# Side-chain changes in a nanobody designed against a bacterial host attachment protein

The target is a host attachment protein from a Deltaproteobacteria bacterium, possibly a single domain of it. The site combines a strand, its adjoining loops and nearby helices. The binder is a 114-residue nanobody (VHH), numbered sequentially rather than by an antibody scheme.

Target sequence: MEKNIGLWVDHSKAYLVTLKAKSETRTRFDAEIDSERTASYGSADRSPEKKVERRRINQLKEWYSELIKAISSADRIYIFGPGKAKNELLIAIEEDEAIASKVVGVEAADAMTENQMAARVRSFYGKEDSMTVPAYRRPPGA

Starting nanobody: QVQLVETGGGLVQPGGSLRLSCTASGFIDDIDTMTWYRQAPGKQRELVAVIIVLTGSTNYTDSVRGRFTISRDNTKNMVYLQMNSLKPEDTAVYYCNVNFGASWGQGTQVTVSS

In silico complex, binder last:
Amino acid sequence: MEKNIGLWVDHSKAYLVTLKAKSETRTRFDAEIDSERTASYGSADRSPEKKVERRRINQLKEWYSELIKAISSADRIYIFGPGKAKNELLIAIEEDEAIASKVVGVEAADAMTENQMAARVRSFYGKEDSMTVPAYRRPPGA
Amino acid sequence: QVQLVETGGGLVQPGGSLRLSCTASGFIDDIDTMTWYRQAPGKQRELVAVIIVLTGSTNYTDSVRGRFTISRDNTKNMVYLQMNSLKPEDTAVYYCNVNFGASWGQGTQVTVSS
């Protein structure tokens, strides 16, 4: 059975929508990334902004590595989201030809709700009329 | 708002070829992905072919791999679908999409019939 996914991604979170047969599931990922605001908060001094930036770059690499592992079993991969995260992830994916060969779209999108993300993914794959969602979701805030 | 116009469809015999064209007009800020979809009567719309602008990578649904080729004209915001070795199961309305639009054009009919 073909496993089609959509991944909404920014520098702080990602939402994985998985479509398989008539089923849809949703998974949230949260990044552990130092914000640029932390480096510049309340300070005009010459503190080691470069050390914070190097740490952030490494955290982003680990973020994208976590996401790549999560999507590696998919048959088709659609990536969307705001800003540069989607393109940075795509570049990281391109280092693994087995996964890169599965990417079928990379598109800009603003912040959106999980329902909007799922609708976007269904629409991208042409599944908006036929999906039954007996989705086993992560518990919200429980 | 982007308008998409598909052309190049028609009636063709099995084994024949067609070349579809998609012209995007209106405001197009950043083109990330160009896509062809198709929808046959009574079936769901399906992804056919994709070109990812950032990497130049292309992808196809399995039923058309090796027979169809997506390409784009970097200078004119145009995307093409060269369709070879056409089969009756390729009969559908074909649609293009750029950066996932909320609206769809009328599409172009491809009919493969003996």

The target strand runs through Gly105 to Ala108, with Leu90 and Glu94 on one helix and Arg120 and Phe124 on another. Every structure and outcome here reflects a computational model of the interface, not an experiment.

Each design is built on and compared with the reference, the best design so far, initially the starting nanobody. Changed residues always belong to the binder, and their contact partners to the target.

## T33G+S57F+N59D

T33G+S57F+N59D brings a large predicted loss in complex formation. In the reference, Thr33 (CDR1) and Asn59 (CDR2) hydrogen-bond to the target backbone at Val106 and Ser101, while Ser57 (CDR2) grazes Glu94. The variant has no reliable pose. Glycine and aspartate both lack side-chain hydrogen-bond donors, which may contribute.

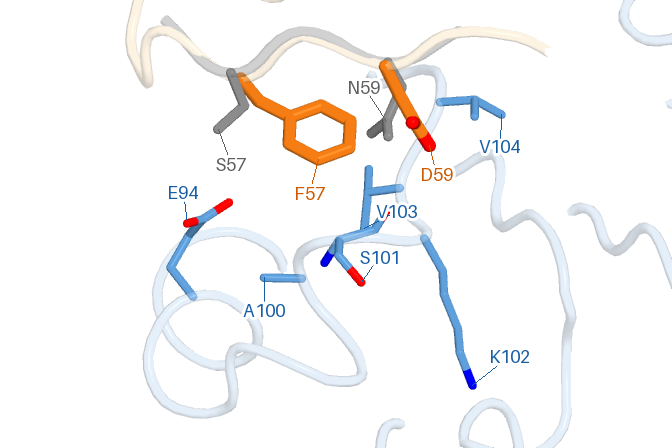
N59D and S57F overlaid on the reference pose near target Glu94, Ser101 and Val104, with old side chains gray, new ones orange and target residues blue. Only one of the repeated predictions is pictured each time, with dashes for its possible hydrogen bonds; the text counts only contacts that most of the models share.

## L54D+F100L

The predicted effect of L54D+F100L on binding is strongly unfavorable. Leu54 (CDR2) rests against target Asn87 and Leu90, and Phe100 (CDR3) against Arg120 and Ser123. No placement is convincing afterwards, perhaps because aspartate puts a charge beside nonpolar Leu90.

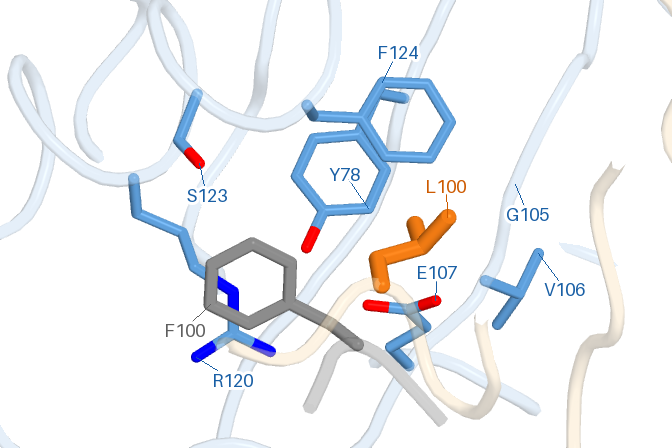
F100L overlaid on the reference pose near target Glu107, Arg120 and Phe124.

## S57T+F100Y

With S57T+F100Y, predicted binding is much weaker than for the reference. The changes add only a methyl group near target Glu94 and a hydroxyl to the ring beside Arg120, yet the pose becomes uncertain. The contacts offer no clear explanation.

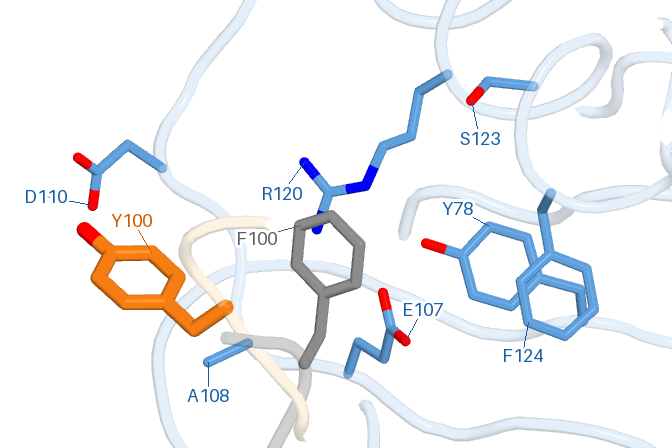
F100Y with target Tyr78, Glu107, Arg120 and Phe124.

## S57Y+N99K

S57Y+N99K weakens predicted binding. Ser57 and Asn99 (CDR3) only brush target Glu94 and Glu107. Lysine could in principle pair with Glu107, but no dependable pose supports this, and the starting nanobody remains the reference.

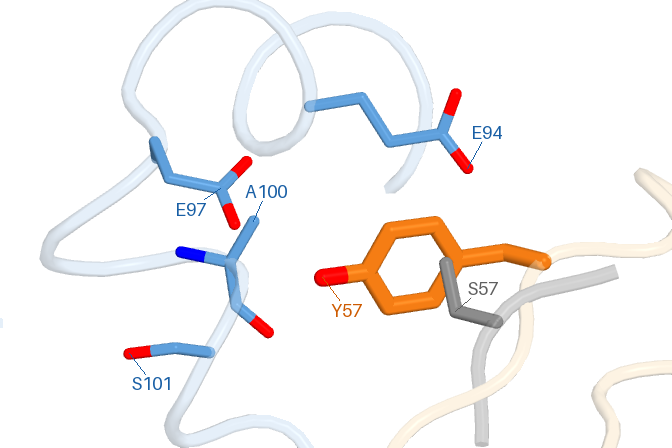
S57Y with target Glu94, Glu97, Ala100 and Ser101.

## T55V+S57R+T58P

T55V+S57R+T58P gives a predicted gain in complex formation and becomes the reference. Arg57 forms a salt bridge with target Glu94, which serine hardly reached, and lies against Ala100. Val55 retains threonine's contacts with Leu90 and Glu94, while position 58 has no lasting contact before or after. The pose shifts, and binder Ile52 gains contact with Val106.

The charge pair is a plausible source of the gain, although valine's greater hydrophobicity or proline's stiffening of CDR2 could also help.

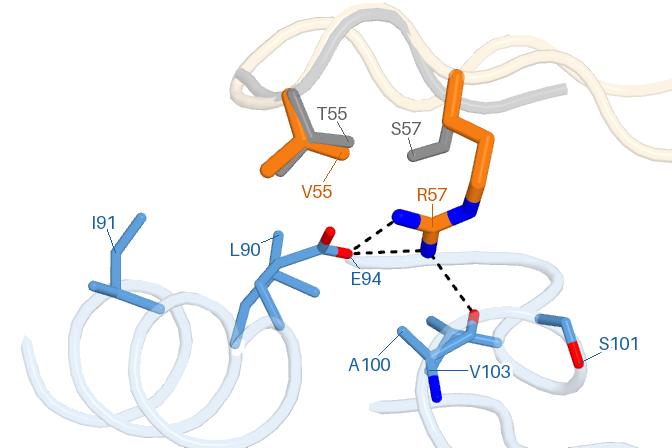
T55V and S57R with target Leu90, Ile91, Glu94 and Ala100.

## D32I+I52A+F100L

D32I+I52A+F100L has a strongly unfavorable predicted effect on binding. In the reference, Asp32 (CDR1) hydrogen-bonds to the target Ala108 backbone, Ile52 covers Val103, Gly105 and Val106, and Phe100 now also meets Phe124. The variant's position is unresolved, possibly because it gives up both polar and nonpolar contact along the strand.

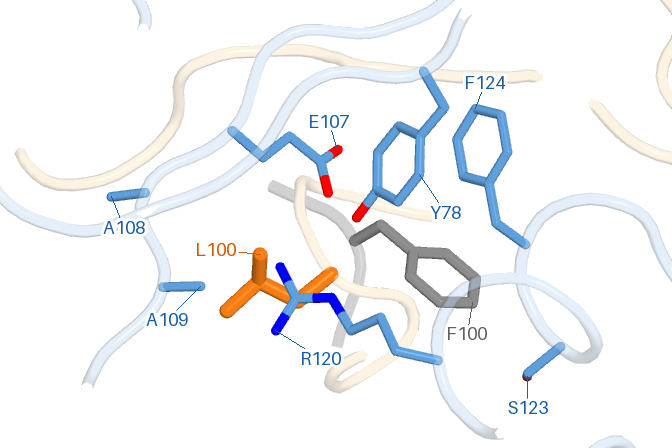
F100L overlaid on the reference pose near target Tyr78, Arg120 and Phe124.

## R57D+N99D

With R57D+N99D, modelled binding falls far below the reference, and no credible pose remains. Asp57 replaces the salt-bridge partner of target Glu94 with a like charge, and Asp99 adds another near Glu107. Repulsion at either glutamate is a reasonable inference.

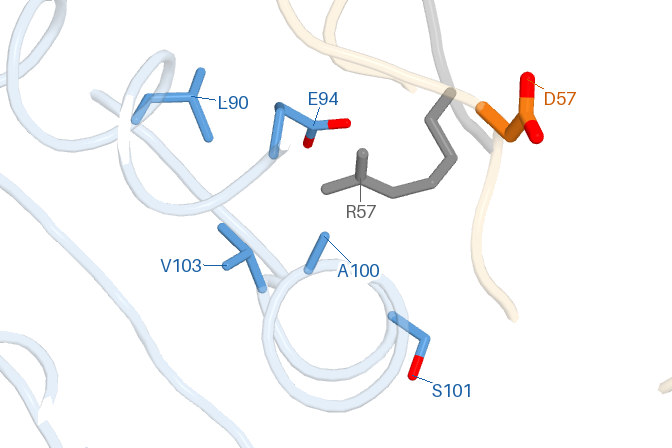
R57D overlaid on the reference pose near target Glu94 and Ala100.

## D32N+I52V+N99L

D32N+I52V+N99L greatly weakens predicted binding, and the pose shifts. Asn32 only skims the target strand, losing aspartate's bond to Ala108. Val52 keeps Val106 but loses Val103 and Gly105, and Leu99 is as marginal at Glu107 as asparagine. Binder Thr33 gains contact with Gly105, while Asn59 loses its bond to Ser101. Even conservative changes appear able to loosen the fit.

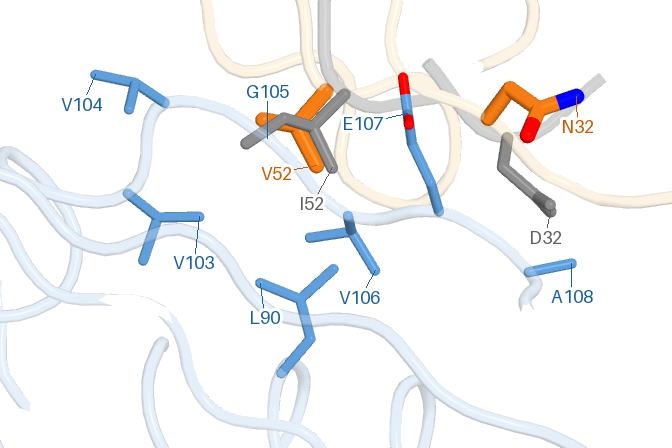
I52V and D32N with target Val103, Gly105, Val106 and Ala108.

## I52W+L54S+N59H

For I52W+L54S+N59H, the computed consequence for complex formation is a large loss, with no trustworthy pose. Tryptophan may crowd the strand where Ile52 fits, and serine offers little to replace Leu54 against target Leu90 and Ile91. Histidine also displaces the amide that bonds to Ser101.

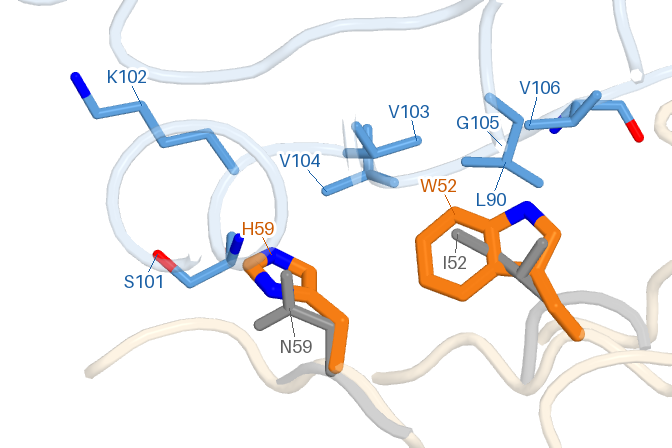
I52W and N59H overlaid on the reference pose near target Ser101, Val103 and Val106.

## D32I+I52P+R57H

The effect of D32I+I52P+R57H on predicted binding is highly unfavorable, and the binder cannot be placed reliably. Isoleucine lacks the carboxylate of Asp32 near target Ala108, and proline may distort CDR2 beside Val106. Histidine, shorter and mostly neutral, probably cannot replace arginine opposite Glu94.

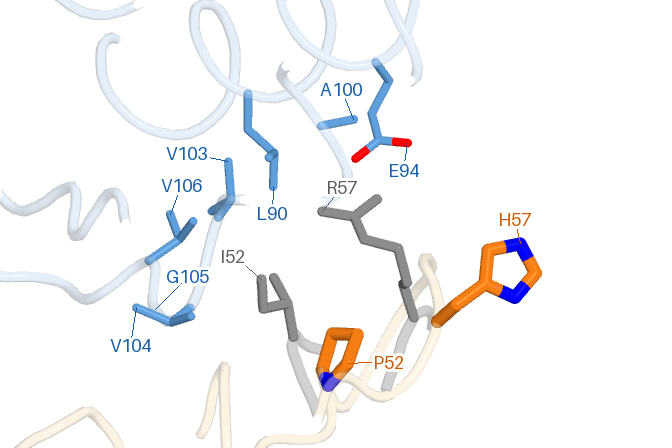
I52P and R57H overlaid on the reference pose near target Glu94, Val103 and Val106.

## D32H+T33D+V55K

With D32H+T33D+V55K, binding is expected to be far weaker than for the reference, and the pose is indeterminate. Both CDR1 residues that bond to the target strand are replaced, and Asp33 could repel Glu107, which threonine touches. Lys55 brings charge near Glu94 but also beside nonpolar Leu90.

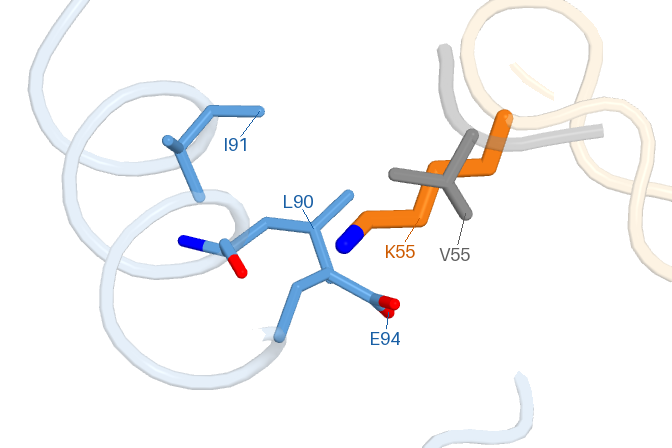
V55K overlaid on the reference pose near target Leu90, Ile91 and Glu94.

## R57M+N59Y+F100L

R57M+N59Y+F100L sharply weakens predicted binding and yields no well-defined complex. Methionine cannot form a salt bridge with target Glu94, and tyrosine replaces the amide bonded to Ser101. Leu100 again appears alongside other changes, so its own effect beside Phe124 is unknown.

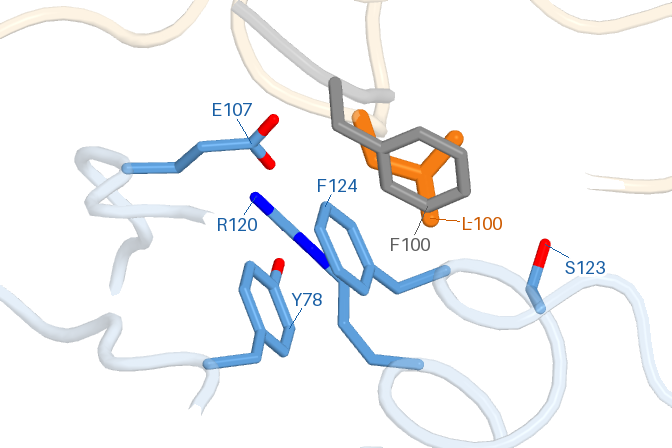
F100L with target Glu107, Arg120, Ser123 and Phe124.

## D32E+R57S

D32E+R57S causes a large predicted loss in complex formation, leaving the pose in doubt. Restoring serine removes the charge opposite target Glu94. Because the starting nanobody docks with Ser57, the longer Glu32 may also matter, perhaps by misplacing its carboxylate near Glu107 and Ala108.

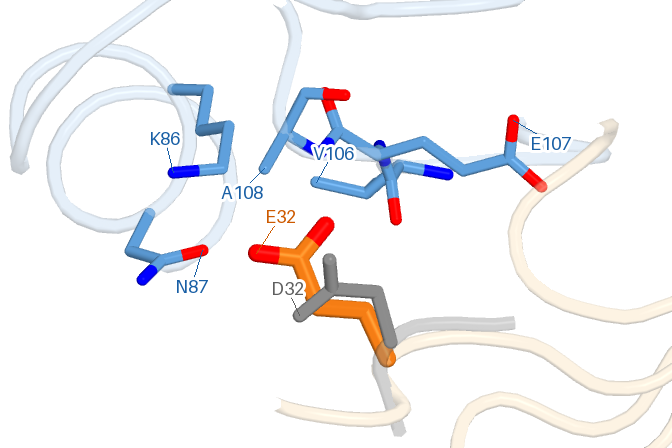
D32E overlaid on the reference pose near target Val106, Glu107 and Ala108.

## V55Y+F100Q

The modelled effect of V55Y+F100Q on binding is very unfavorable, and no firm pose emerges. Tyrosine may be too bulky for valine's place against target Leu90 and Glu94, and polar glutamine may be a poor partner for Phe124.

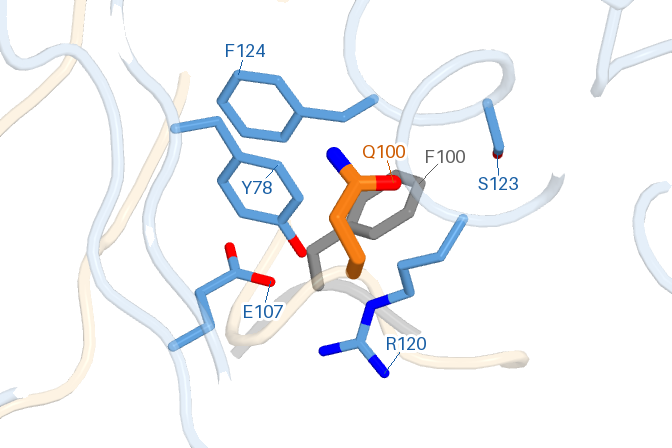
F100Q with target Tyr78, Arg120 and Phe124.

## T33M+I52F+V55R

With T33M+I52F+V55R, predicted binding is well below that of the reference, and the placement is unreliable. Larger side chains replace compact, branched ones against the target strand and Leu90, suggesting crowding. Methionine also lacks the hydroxyl of Thr33 near the Val106 backbone.

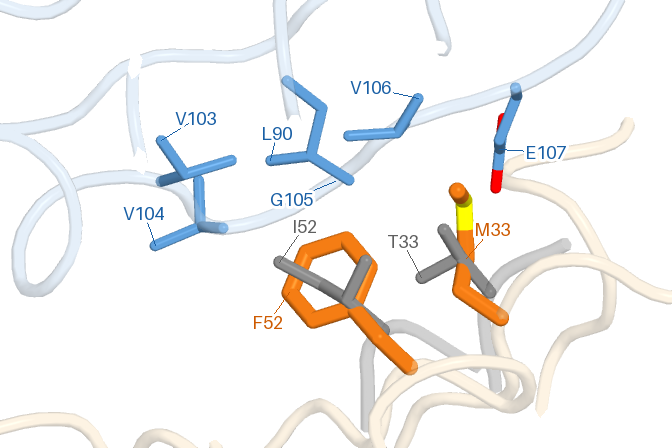
I52F and T33M overlaid on the reference pose near target Val103, Val106 and Glu107.

## V50G+F100V

V50G+F100V greatly strengthens predicted binding and becomes the reference. Gly50 (CDR2) gives up valine's contact with target Val104. Val100 keeps the backbone hydrogen bond to Glu107 and the contacts with Arg120 and Phe124, but leaves Ser123.

Elsewhere in the binder, Thr33 gains contact with target Gly105, framework Leu47 meets Phe124, and Asn99 hydrogen-bonds to the Ala108 backbone. Asn59 loses its bond to Ser101. Removing bulk may let neighboring residues settle against the target, though neither change is tested alone.

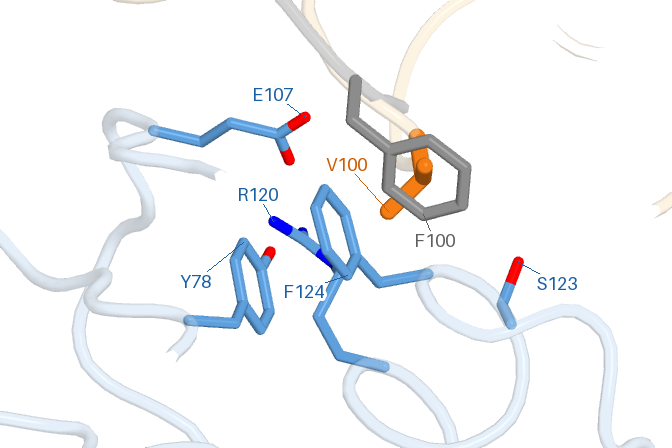
F100V with target Glu107, Arg120, Ser123 and Phe124.

## I52T+R57K+G101E

The predicted consequence of I52T+R57K+G101E for complex formation is a large loss, without a dependable pose. Threonine brings a hydroxyl to nonpolar target Val103 and Val106, while lysine keeps arginine's charge but may meet Glu94 less well. Gly101 (CDR3) only grazes Arg120, and no charge pair can be established for its replacement.

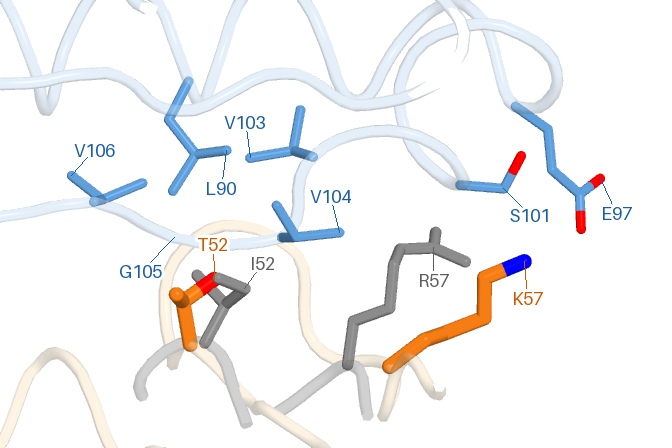
I52T and R57K overlaid on the reference pose near target Leu90, Val103 and Val106.

## R57G+V98S+N99D

R57G+V98S+N99D has a strongly unfavorable computed effect on binding and no settled pose. Glycine removes the salt bridge to target Glu94, while Val98 (CDR3) has little contact to lose. Asn99 now hydrogen-bonds to both Ala108 and Arg120 and lies against Glu107, which could repel aspartate.

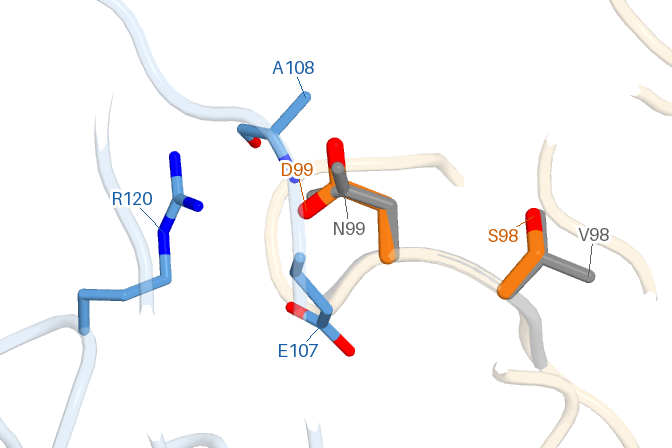
N99D and V98S overlaid on the reference pose near target Glu107, Ala108 and Arg120.

## Final design and preferences of the site

The best design carries T55V+S57R+T58P and V50G+F100V. Its interface is modelled with confidence, and its predicted binding is far stronger than that of the starting nanobody.

Final nanobody: QVQLVETGGGLVQPGGSLRLSCTASGFIDDIDTMTWYRQAPGKQRELVAGIIVLVGRPNYTDSVRGRFTISRDNTKNMVYLQMNSLKPEDTAVYYCNVNVGASWGQGTQVTVSS

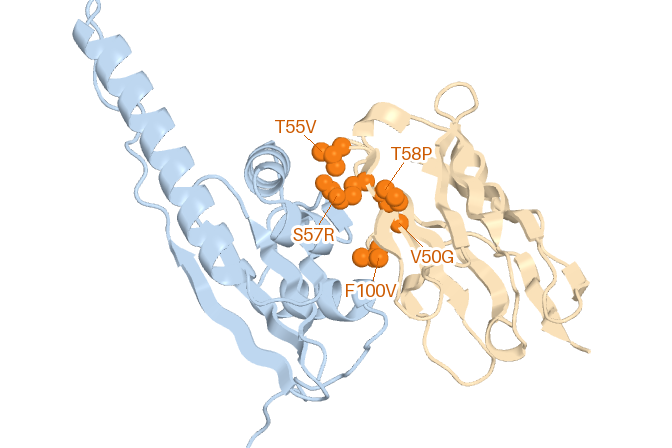
The final complex, with the target pale blue, the binder pale orange and side chains that differ from the start as orange spheres.

Along the target strand, the predictions favor compact side chains and backbone hydrogen bonds. Binder Thr33 bonds to Val106, Asn99 to Ala108, and the backbone of Val100 to Glu107. Ile52 supplies a branched nonpolar surface for Val103 and Val106, while Asp32 rests on Val106 and Asn59 on Val104.

At the flanking helices, they favor aliphatic binder residues at 54 and 55 against target Leu90, and arginine at 57 opposite Glu94. Binder Tyr37, Leu47 and Val100 gather around target Phe124, with valine at 100 favored in combination with glycine at 50.

The predictions argue against acidic residues at binder positions 33, 54, 57 and 99, bulky ones at 52 and 55, and replacing Asp32, Ile52 or Arg57 even with close relatives. Because every design combines changes, these preferences for individual positions remain inferences.